The target is the SUKH-3 immunity protein from Planctomycetia.

Target sequence: MKVIQLPDELAARLKVLGWEGAATIDVTACEKKLQHAYGLKISEVAREFLLLFGGLAISDNNNVTVHLTPAKIRTRERRGHLSWSNKSLYPIGILRDSTVILMNPDGVTFSFWDYLSPFADTPVATLQRFTQSIYPI

Starting nanobody, numbered sequentially along its chain: EVQLQASGGGLVQAGGSLRLSCAASRSLDDFVLMGWYRQAPGKQRELVASILRSGFILYPDSVKGRFAISRDNAENTVYLQMNSLKPEDTAVYYCNTVSYSGRHFWGQGTQVTVSS

Modelled complex:
Amino acid sequence: MKVIQLPDELAARLKVLGWEGAATIDVTACEKKLQHAYGLKISEVAREFLLLFGGLAISDNNNVTVHLTPAKIRTRERRGHLSWSNKSLYPIGILRDSTVILMNPDGVTFSFWDYLSPFADTPVATLQRFTQSIYPI
Amino acid sequence: EVQLQASGGGLVQAGGSLRLSCAASRSLDDFVLMGWYRQAPGKQRELVASILRSGFILYPDSVKGRFAISRDNAENTVYLQMNSLKPEDTAVYYCNTVSYSGRHFWGQGTQVTVSS
Repeated sequence: MKVIQLPDELAARLKVLGWEGAATIDVTACEKKLQHAYGLKISEVAREFLLLFGGLAISDNNNVTVHLTPAKIRTRERRGHLSWSNKSLYPIGILRDSTVILMNPDGVTFSFWDYLSPFADTPVATLQRFTQSIYPI
Repeated sequence: EVQLQASGGGLVQAGGSLRLSCAASRSLDDFVLMGWYRQAPGKQRELVASILRSGFILYPDSVKGRFAISRDNAENTVYLQMNSLKPEDTAVYYCNTVSYSGRHFWGQGTQVTVSS
């Protein structure tokens, strides 16, 4: 997880979306907010991902959009109770239907609406899925 | 205010190597990310390499295995080692840093020309 090779097609798609090689959000402020609200601890892989890609709104080929704005994540679960909180998962994106995309310390991602479902095996594969077809989950 | 001075460009034959340097006027620890971009005539500026403060590195596939970014915090300098250069690597190369608030700082470019 020390080096990402970014496929040229993906890099071009991210550039069209306004990506300039770094996040457009204050990742430290987001981290503090989620720690306060939910007791979440960010992994190094999730922090690195968000420092690079945070703030993007990525639409797939079916016009489904994920927002990489973890500070705006509102889970379906209330009162700081998160069914996935003990699995070392960190939110990296949210869909309009409140589905949350979560990343583990190895960069594997999952979706959560009412149960965890595998999403992608790597940060690059996660971004590729965001640009191609987010559903079915 | 941040000043970035890029150097090390030049004319080189295909297959050759160059090392670009970018000296920052402030400690590299002040930035979350440092990187190199390039812009060829008639093309949009594109990312070539970035390195986070943590040491995490990102490359596009177009430079895979040929370019290596590194930094020297004692000298406030970021490097781009470019090997196996191709004519399509011809461009003006810019260094860039990004603050923790998301502001970008850009250096002046240095020309790299790769002849066939």

Every structure and every effect on binding described here is a computed prediction, not a measurement.

How does F56R affect predicted binding? The binder's F56, in CDR2, rests against the target's M1, K2, I4, E48 and L52. The effect is strongly negative, and the variant has no reliable bound pose. Arginine could in principle pair with the target's E48, but putting a charge beside the nonpolar I4 and L52 probably costs more than it returns. The starting design remains the reference, the best so far and the basis for the next variant.

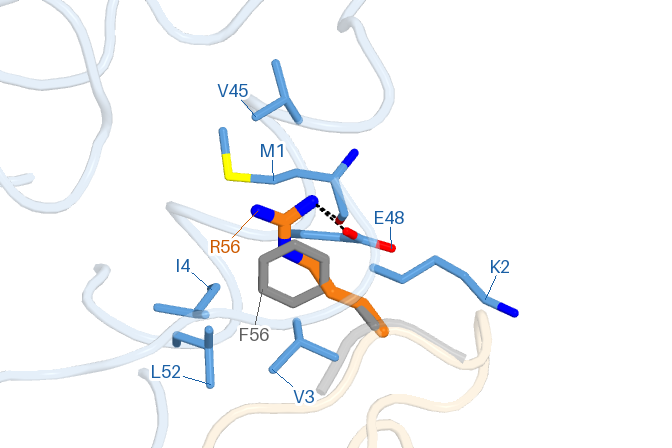
F56R among the target's M1, K2, I4, E48 and L52, with the old side chain in gray, the new one in orange and target residues in blue. Dashes in these pictures mark polar contacts in a single prediction; the text goes by what most predictions agree on, which may be fewer bonds.

Does G102S gain or lose affinity for the target? The binder's G102, in CDR3, only grazes the target's A23. The variant is predicted to gain affinity. Serine hydrogen bonds to the backbone of the target's A23 and I25 and leans on T24, which suggests that a small hydroxyl group suits this accessible stretch of main chain. G102S is carried into the reference.

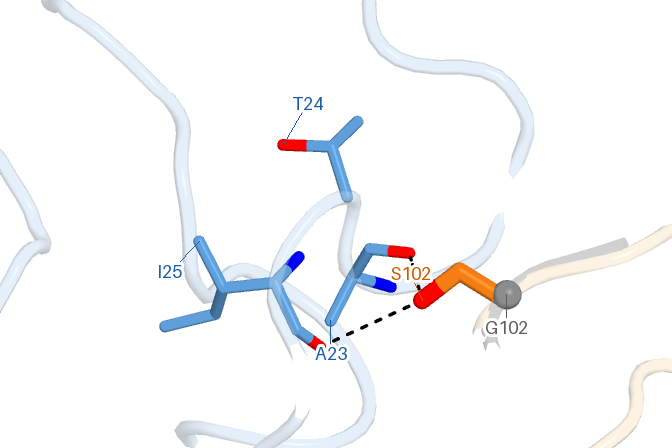
G102S beside the target's A23, T24 and I25.

Is H104R, which replaces a CDR3 histidine lying against the target's E20, predicted to make a better binder? No, the two come out comparable. Arginine keeps that contact and adds a hydrogen bond to the E20 backbone, while the binder's S102 loses its bond to the target's A23 and its contact with T24. The gain and the losses may cancel, and the reference is unchanged.

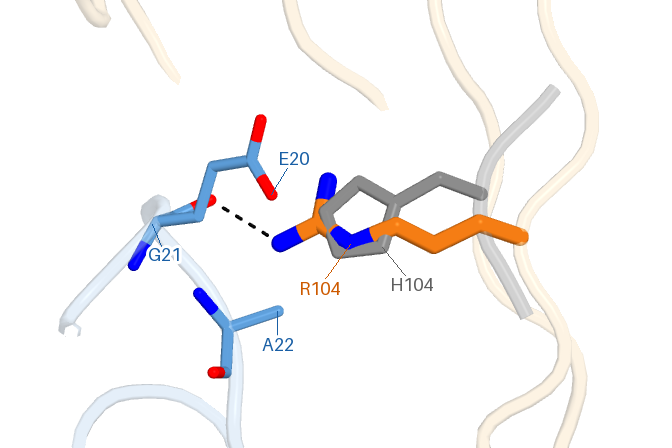
H104R near the target's E20, G21 and A22.

What is the impact of V32G, which removes a CDR1 side chain that touches the target's L51? It is predicted to be very harmful. Glycine keeps no stable contact with the target. Losing a hydrophobic contact is the simplest explanation, though the extra flexibility of glycine may also loosen the loop. Valine stays.

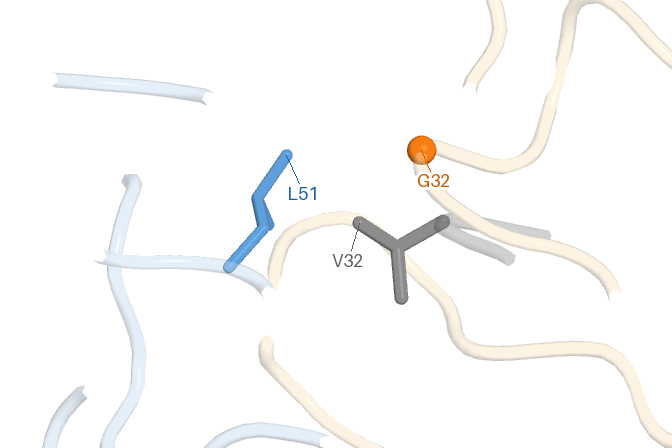
V32G opposite the target's L51.

Does I57T+S102G raise or lower affinity? In CDR2, the backbone of I57 pairs with that of the target's K2 and I4, while the binder's S102 bonds to the target's A23 and I25 and touches T24. Predicted affinity falls sharply, and no dependable complex emerges. Going back to glycine undoes an earlier gain, but the threonine's share of the damage cannot be separated out. Neither edit is kept.

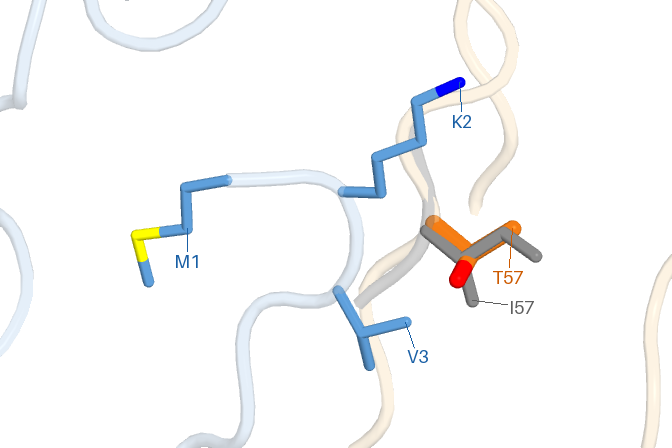
I57T alongside the target's M1, K2 and V3.

Is F56N+Y59I expected to bind better? The binder's F56 sits against the target's K2, I4, E48 and L52, and Y59, also in CDR2, touches the target's V3 and Q5 and pairs with the backbone of I4 and L6. No, it is predicted to be worse, and both edits are dropped.

Asparagine touches the target's K2 and hydrogen bonds to its backbone and to E48. Isoleucine preserves the backbone pairing but loses the tyrosine's packing. Elsewhere, the binder's E46 gains a salt bridge to the target's K15, and the binder's K64 a hydrogen bond to the target's Q5, while the binder's R45 and L52 let go of the target's K15 and L51, respectively. The new polar contacts apparently do not repay the lost packing, though neither edit can be blamed alone.

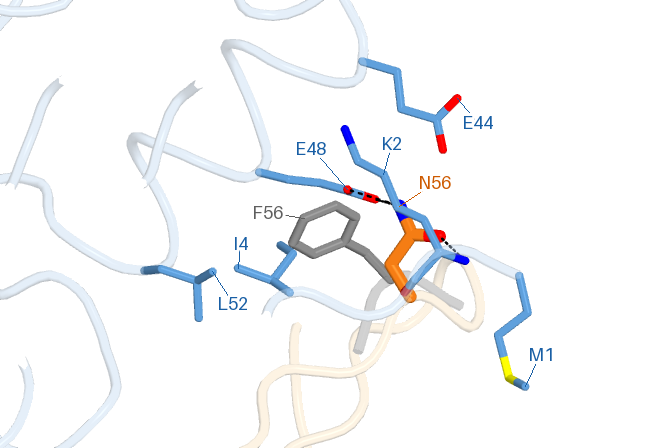
F56N with the target's K2, I4, E48 and L52.

How does binding respond to F56E, which puts an acid in place of the ring touching the target's K2, I4, E48 and L52? Very badly, according to the prediction, which cannot place the binder with any certainty. A carboxylate would probably be repelled by the target's E48. Since arginine also fares poorly, this partly nonpolar site seems to dislike either charge. The edit is discarded.

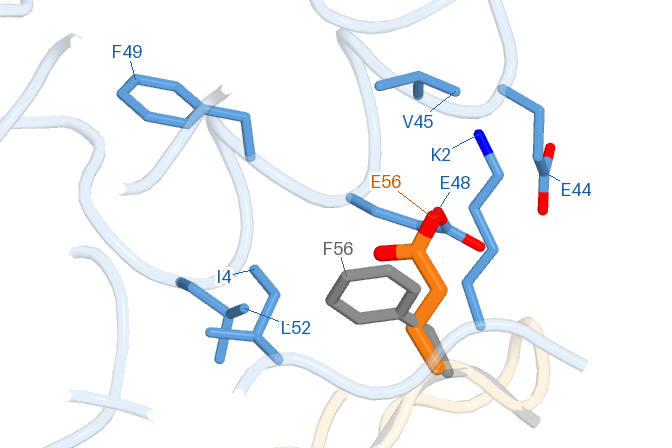
F56E, laid onto the reference pose, near the target's K2, I4, E48, F49 and L52.

Does S102I strengthen or weaken binding? The serine it replaces bonds to the backbone of the target's A23 and I25 and contacts T24. Modelled binding weakens. Isoleucine touches A23 and T24 but makes neither hydrogen bond, and the binder's H104 loses contact with the target's E20. Nonpolar bulk seems a poor substitute for the hydroxyl, so serine stays.

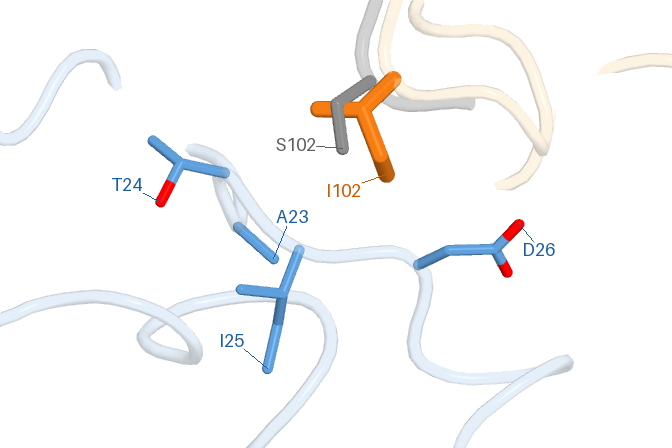
S102I next to the target's A23, T24, I25 and D26.

Is S102V, a smaller nonpolar replacement for the serine at the target's A23, T24 and I25, predicted to beat the reference? No, it is predicted to be far worse and is set aside. Valine rests on T24 and I25 without the hydrogen bonds, and the binder's H104 again parts from the target's E20. The missing hydroxyl probably matters, but the contacts do not explain why valine does worse than isoleucine.

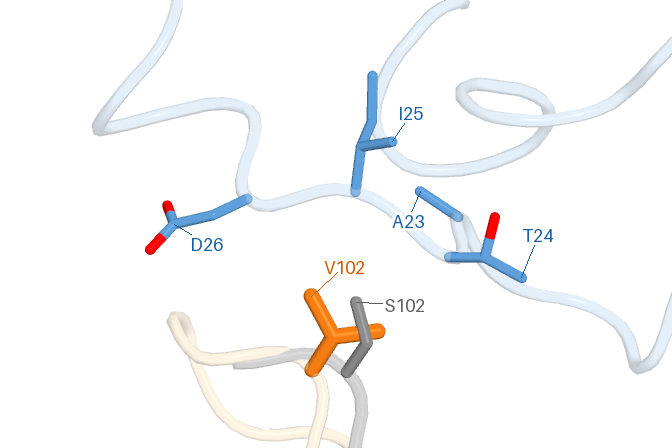
S102V facing the target's A23, T24, I25 and D26.

What does L52Y do to binding? The binder's L52, in CDR2, nestles against a target helix at E48, L51 and the target's own L52. The predicted effect is strongly negative, with no convincing bound arrangement. A longer, rigid ring with a polar tip may not fit where leucine does, and the reference keeps its leucine.

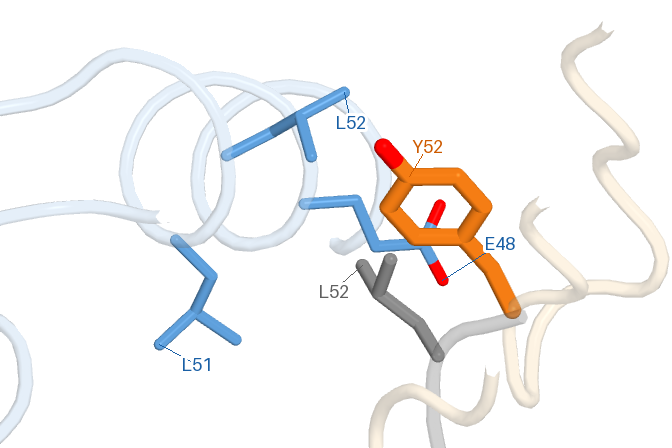
The binder's L52Y edit against the target's E48, L51 and L52.

Does Y100W gain or lose affinity? The CDR3 tyrosine it replaces only brushes the target's D26 and T28. It loses a great deal of predicted affinity, and the binder's placement becomes uncertain. Such light contacts do not account for the drop. The larger ring might clash or reshape CDR3, and the edit is not kept.

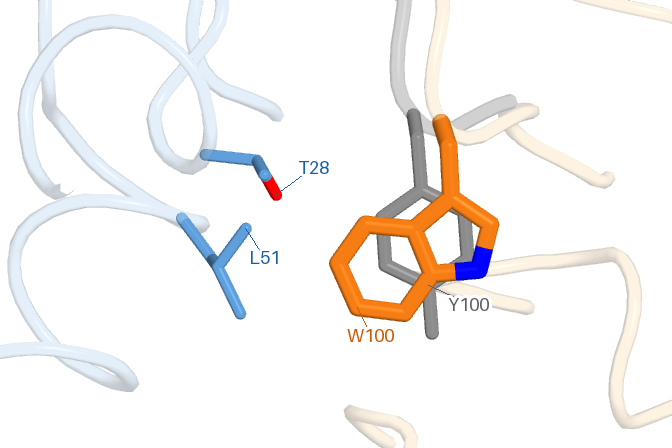
Y100W, overlaid on the reference pose, near the target's T28 and L51.

Is Y100L+S102T expected to be the better binder? It changes both the tyrosine that skims the target's D26 and T28 and the serine that engages A23, T24 and I25. No, it is predicted to be much worse. Leucine makes the same faint contacts as tyrosine. Threonine touches T24 and I25 but, despite its hydroxyl, forms neither of serine's hydrogen bonds, and the binder's H104 loses the target's E20. Threonine's extra methyl may get in the way, although Y100L could also contribute. Both edits are dropped.

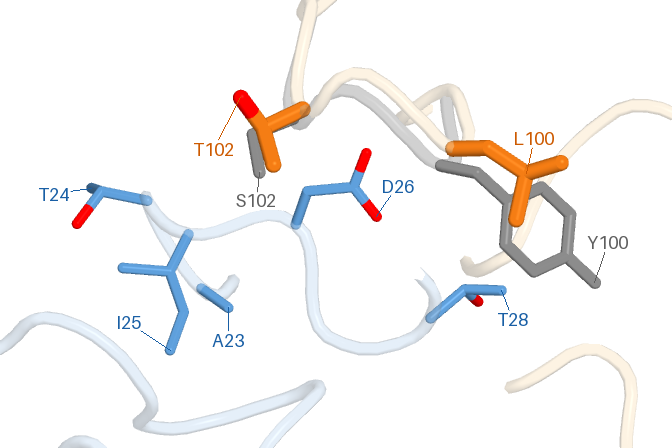
Y100L+S102T with the target's A23, T24, I25, D26 and T28.

How does F56H affect binding, given that it keeps a ring where phenylalanine meets the target's K2, I4, E48 and L52? The computed effect is severely negative, and no trustworthy pose results. Histidine is aromatic but much more polar, so the site probably values hydrophobic character above ring shape. The reference stands.

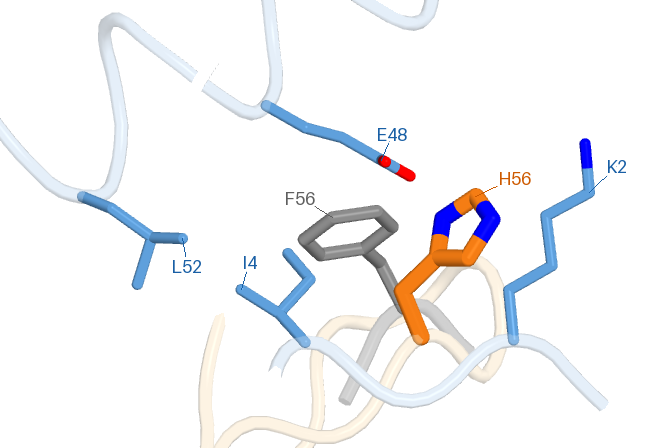
F56H amid the target's K2, I4, E48 and L52.

Does affinity rise or fall with S102W, which puts the largest side chain where serine meets the target's A23, T24 and I25? It is predicted to fall steeply, leaving no well-defined complex. Tryptophan is probably too large to sit so close to the target's backbone, in line with the other bulkier replacements. Serine is retained.

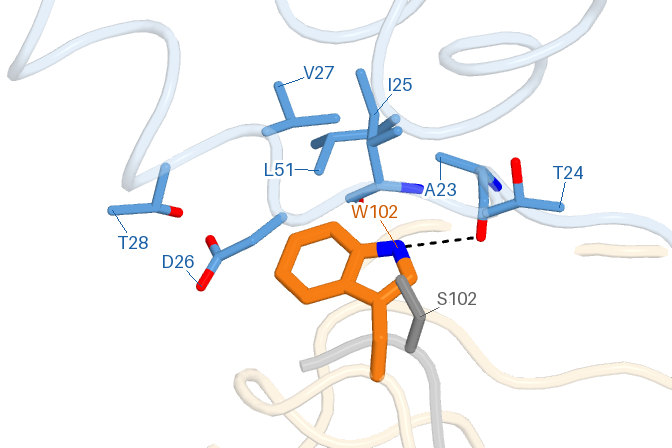
S102W by the target's A23 through T28 and L51.

Is I57L+H104R predicted to improve on the reference? The binder's I57 pairs with the backbone of the target's K2 and I4, and its H104 lies against the target's E20. Yes, the pair is predicted to bind better, and both edits join the reference.

Leucine keeps the backbone pairing and adds contact with the target's V3, while arginine touches E20 and bonds to its backbone. The binder's V98 loses its packing against the target's A22, and S102 gives up the target's A23 and T24. Since H104R alone makes little difference, I57L appears to supply the gain, by itself or together with arginine, perhaps by fitting better against V3.

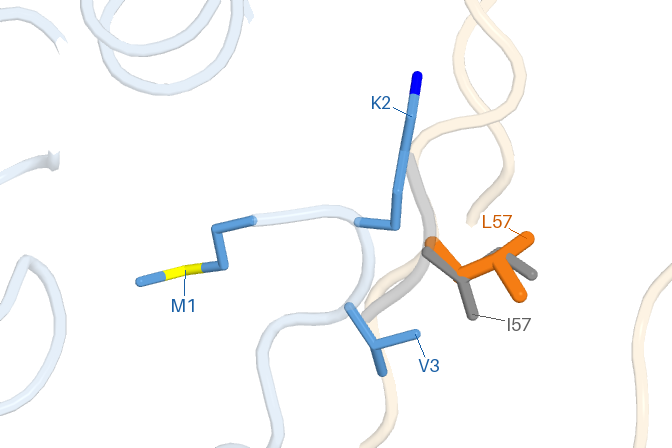
I57L beside the target's M1, K2 and V3.

What is the impact of V98T, at a CDR3 valine that now scarcely reaches the target's A22? It is predicted to be negligible. Threonine makes the same marginal contact, although the binder's R104 loses its packing against the target's E20. A swap between similar shapes probably matters little at so lightly engaged a position, and the reference keeps valine.

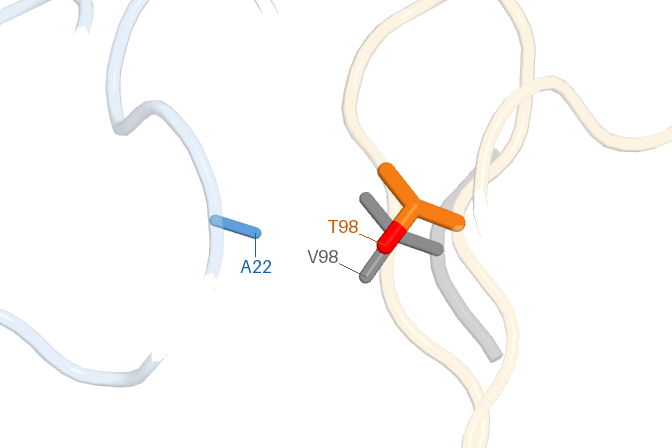
V98T near the target's A22.

Does Y59W tighten or loosen binding? The binder's Y59 rests on the target's V3, and its backbone hydrogen bonds with I4, Q5 and L6. Predicted binding is much looser. Tryptophan holds on to V3 and the pairing with I4 and L6, but the bond to Q5 disappears. That small change hardly explains so large a drop, though the bigger ring may strain the fit. Tyrosine stays.

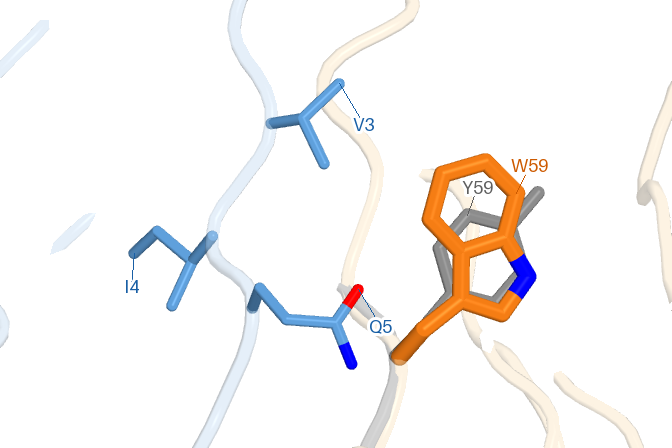
Y59W along the target's V3, I4 and Q5.

Is F56L, which trades the ring contacting the target's K2, I4, E48 and L52 for an aliphatic side chain, expected to bind better? Yes, it is predicted better and becomes the reference. Leucine keeps K2, I4 and E48, picks up the target's V3 and no longer reaches the target's L52. The binder's L33 now touches that residue and its S54 settles against the target's E48, while its L58 loses the target's W19. Unlike arginine, glutamate, asparagine and histidine, leucine keeps the site nonpolar, and its smaller size may let neighbouring residues move closer.

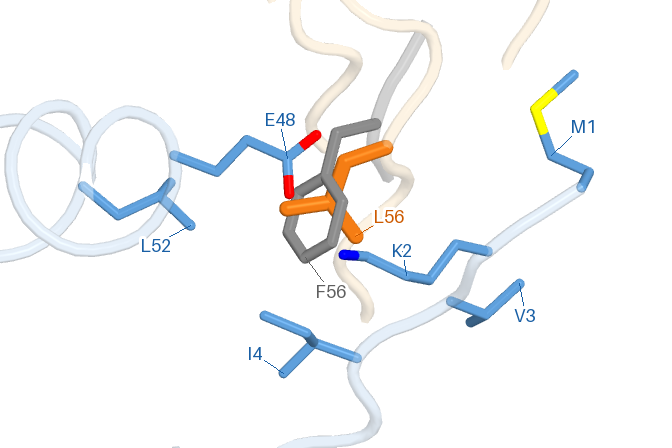
F56L surrounded by the target's M1, K2, V3, I4, E48 and L52.

The best design overall carries F56L+I57L+G102S+H104R. It is predicted to bind far better than the starting nanobody, with a confidently modelled interface.

Final sequence: EVQLQASGGGLVQAGGSLRLSCAASRSLDDFVLMGWYRQAPGKQRELVASILRSGLLLYPDSVKGRFAISRDNAENTVYLQMNSLKPEDTAVYYCNTVSYSSRRFWGQGTQVTVSS

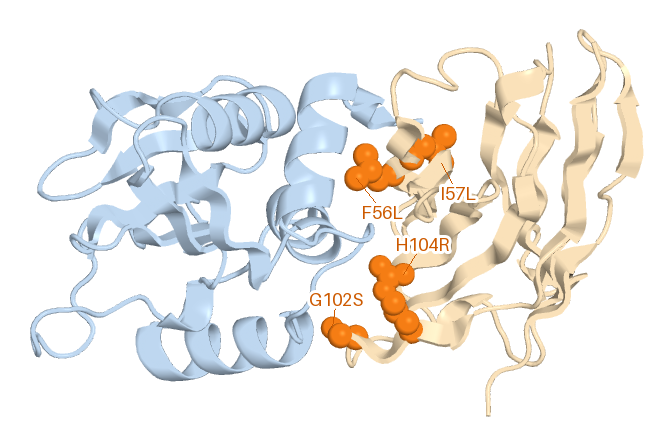
The whole final complex, with the target in pale blue, the binder in pale orange and the side chains changed by F56L+I57L+G102S+H104R as orange spheres.

The predictions favor a binder whose CDR2 runs along the target's N-terminal strand, with the backbone of binder positions 57, 59 and 61 pairing with the target's K2, I4 and L6. Around that pairing, moderately sized hydrophobic side chains do best: leucine at 56 and 57, and leucine at 52 with valine at 32 against the target helix bearing L51. Tyrosine is preferred to tryptophan at 59 and 100. In CDR3, position 102 favors serine, which is small and bonds to the backbone of the target's I25, while 104 accepts histidine or arginine against the target's E20. The predictions argue against charged or polar residues at 56, glycine at 32, tyrosine at 52 and side chains bulkier than serine at 102.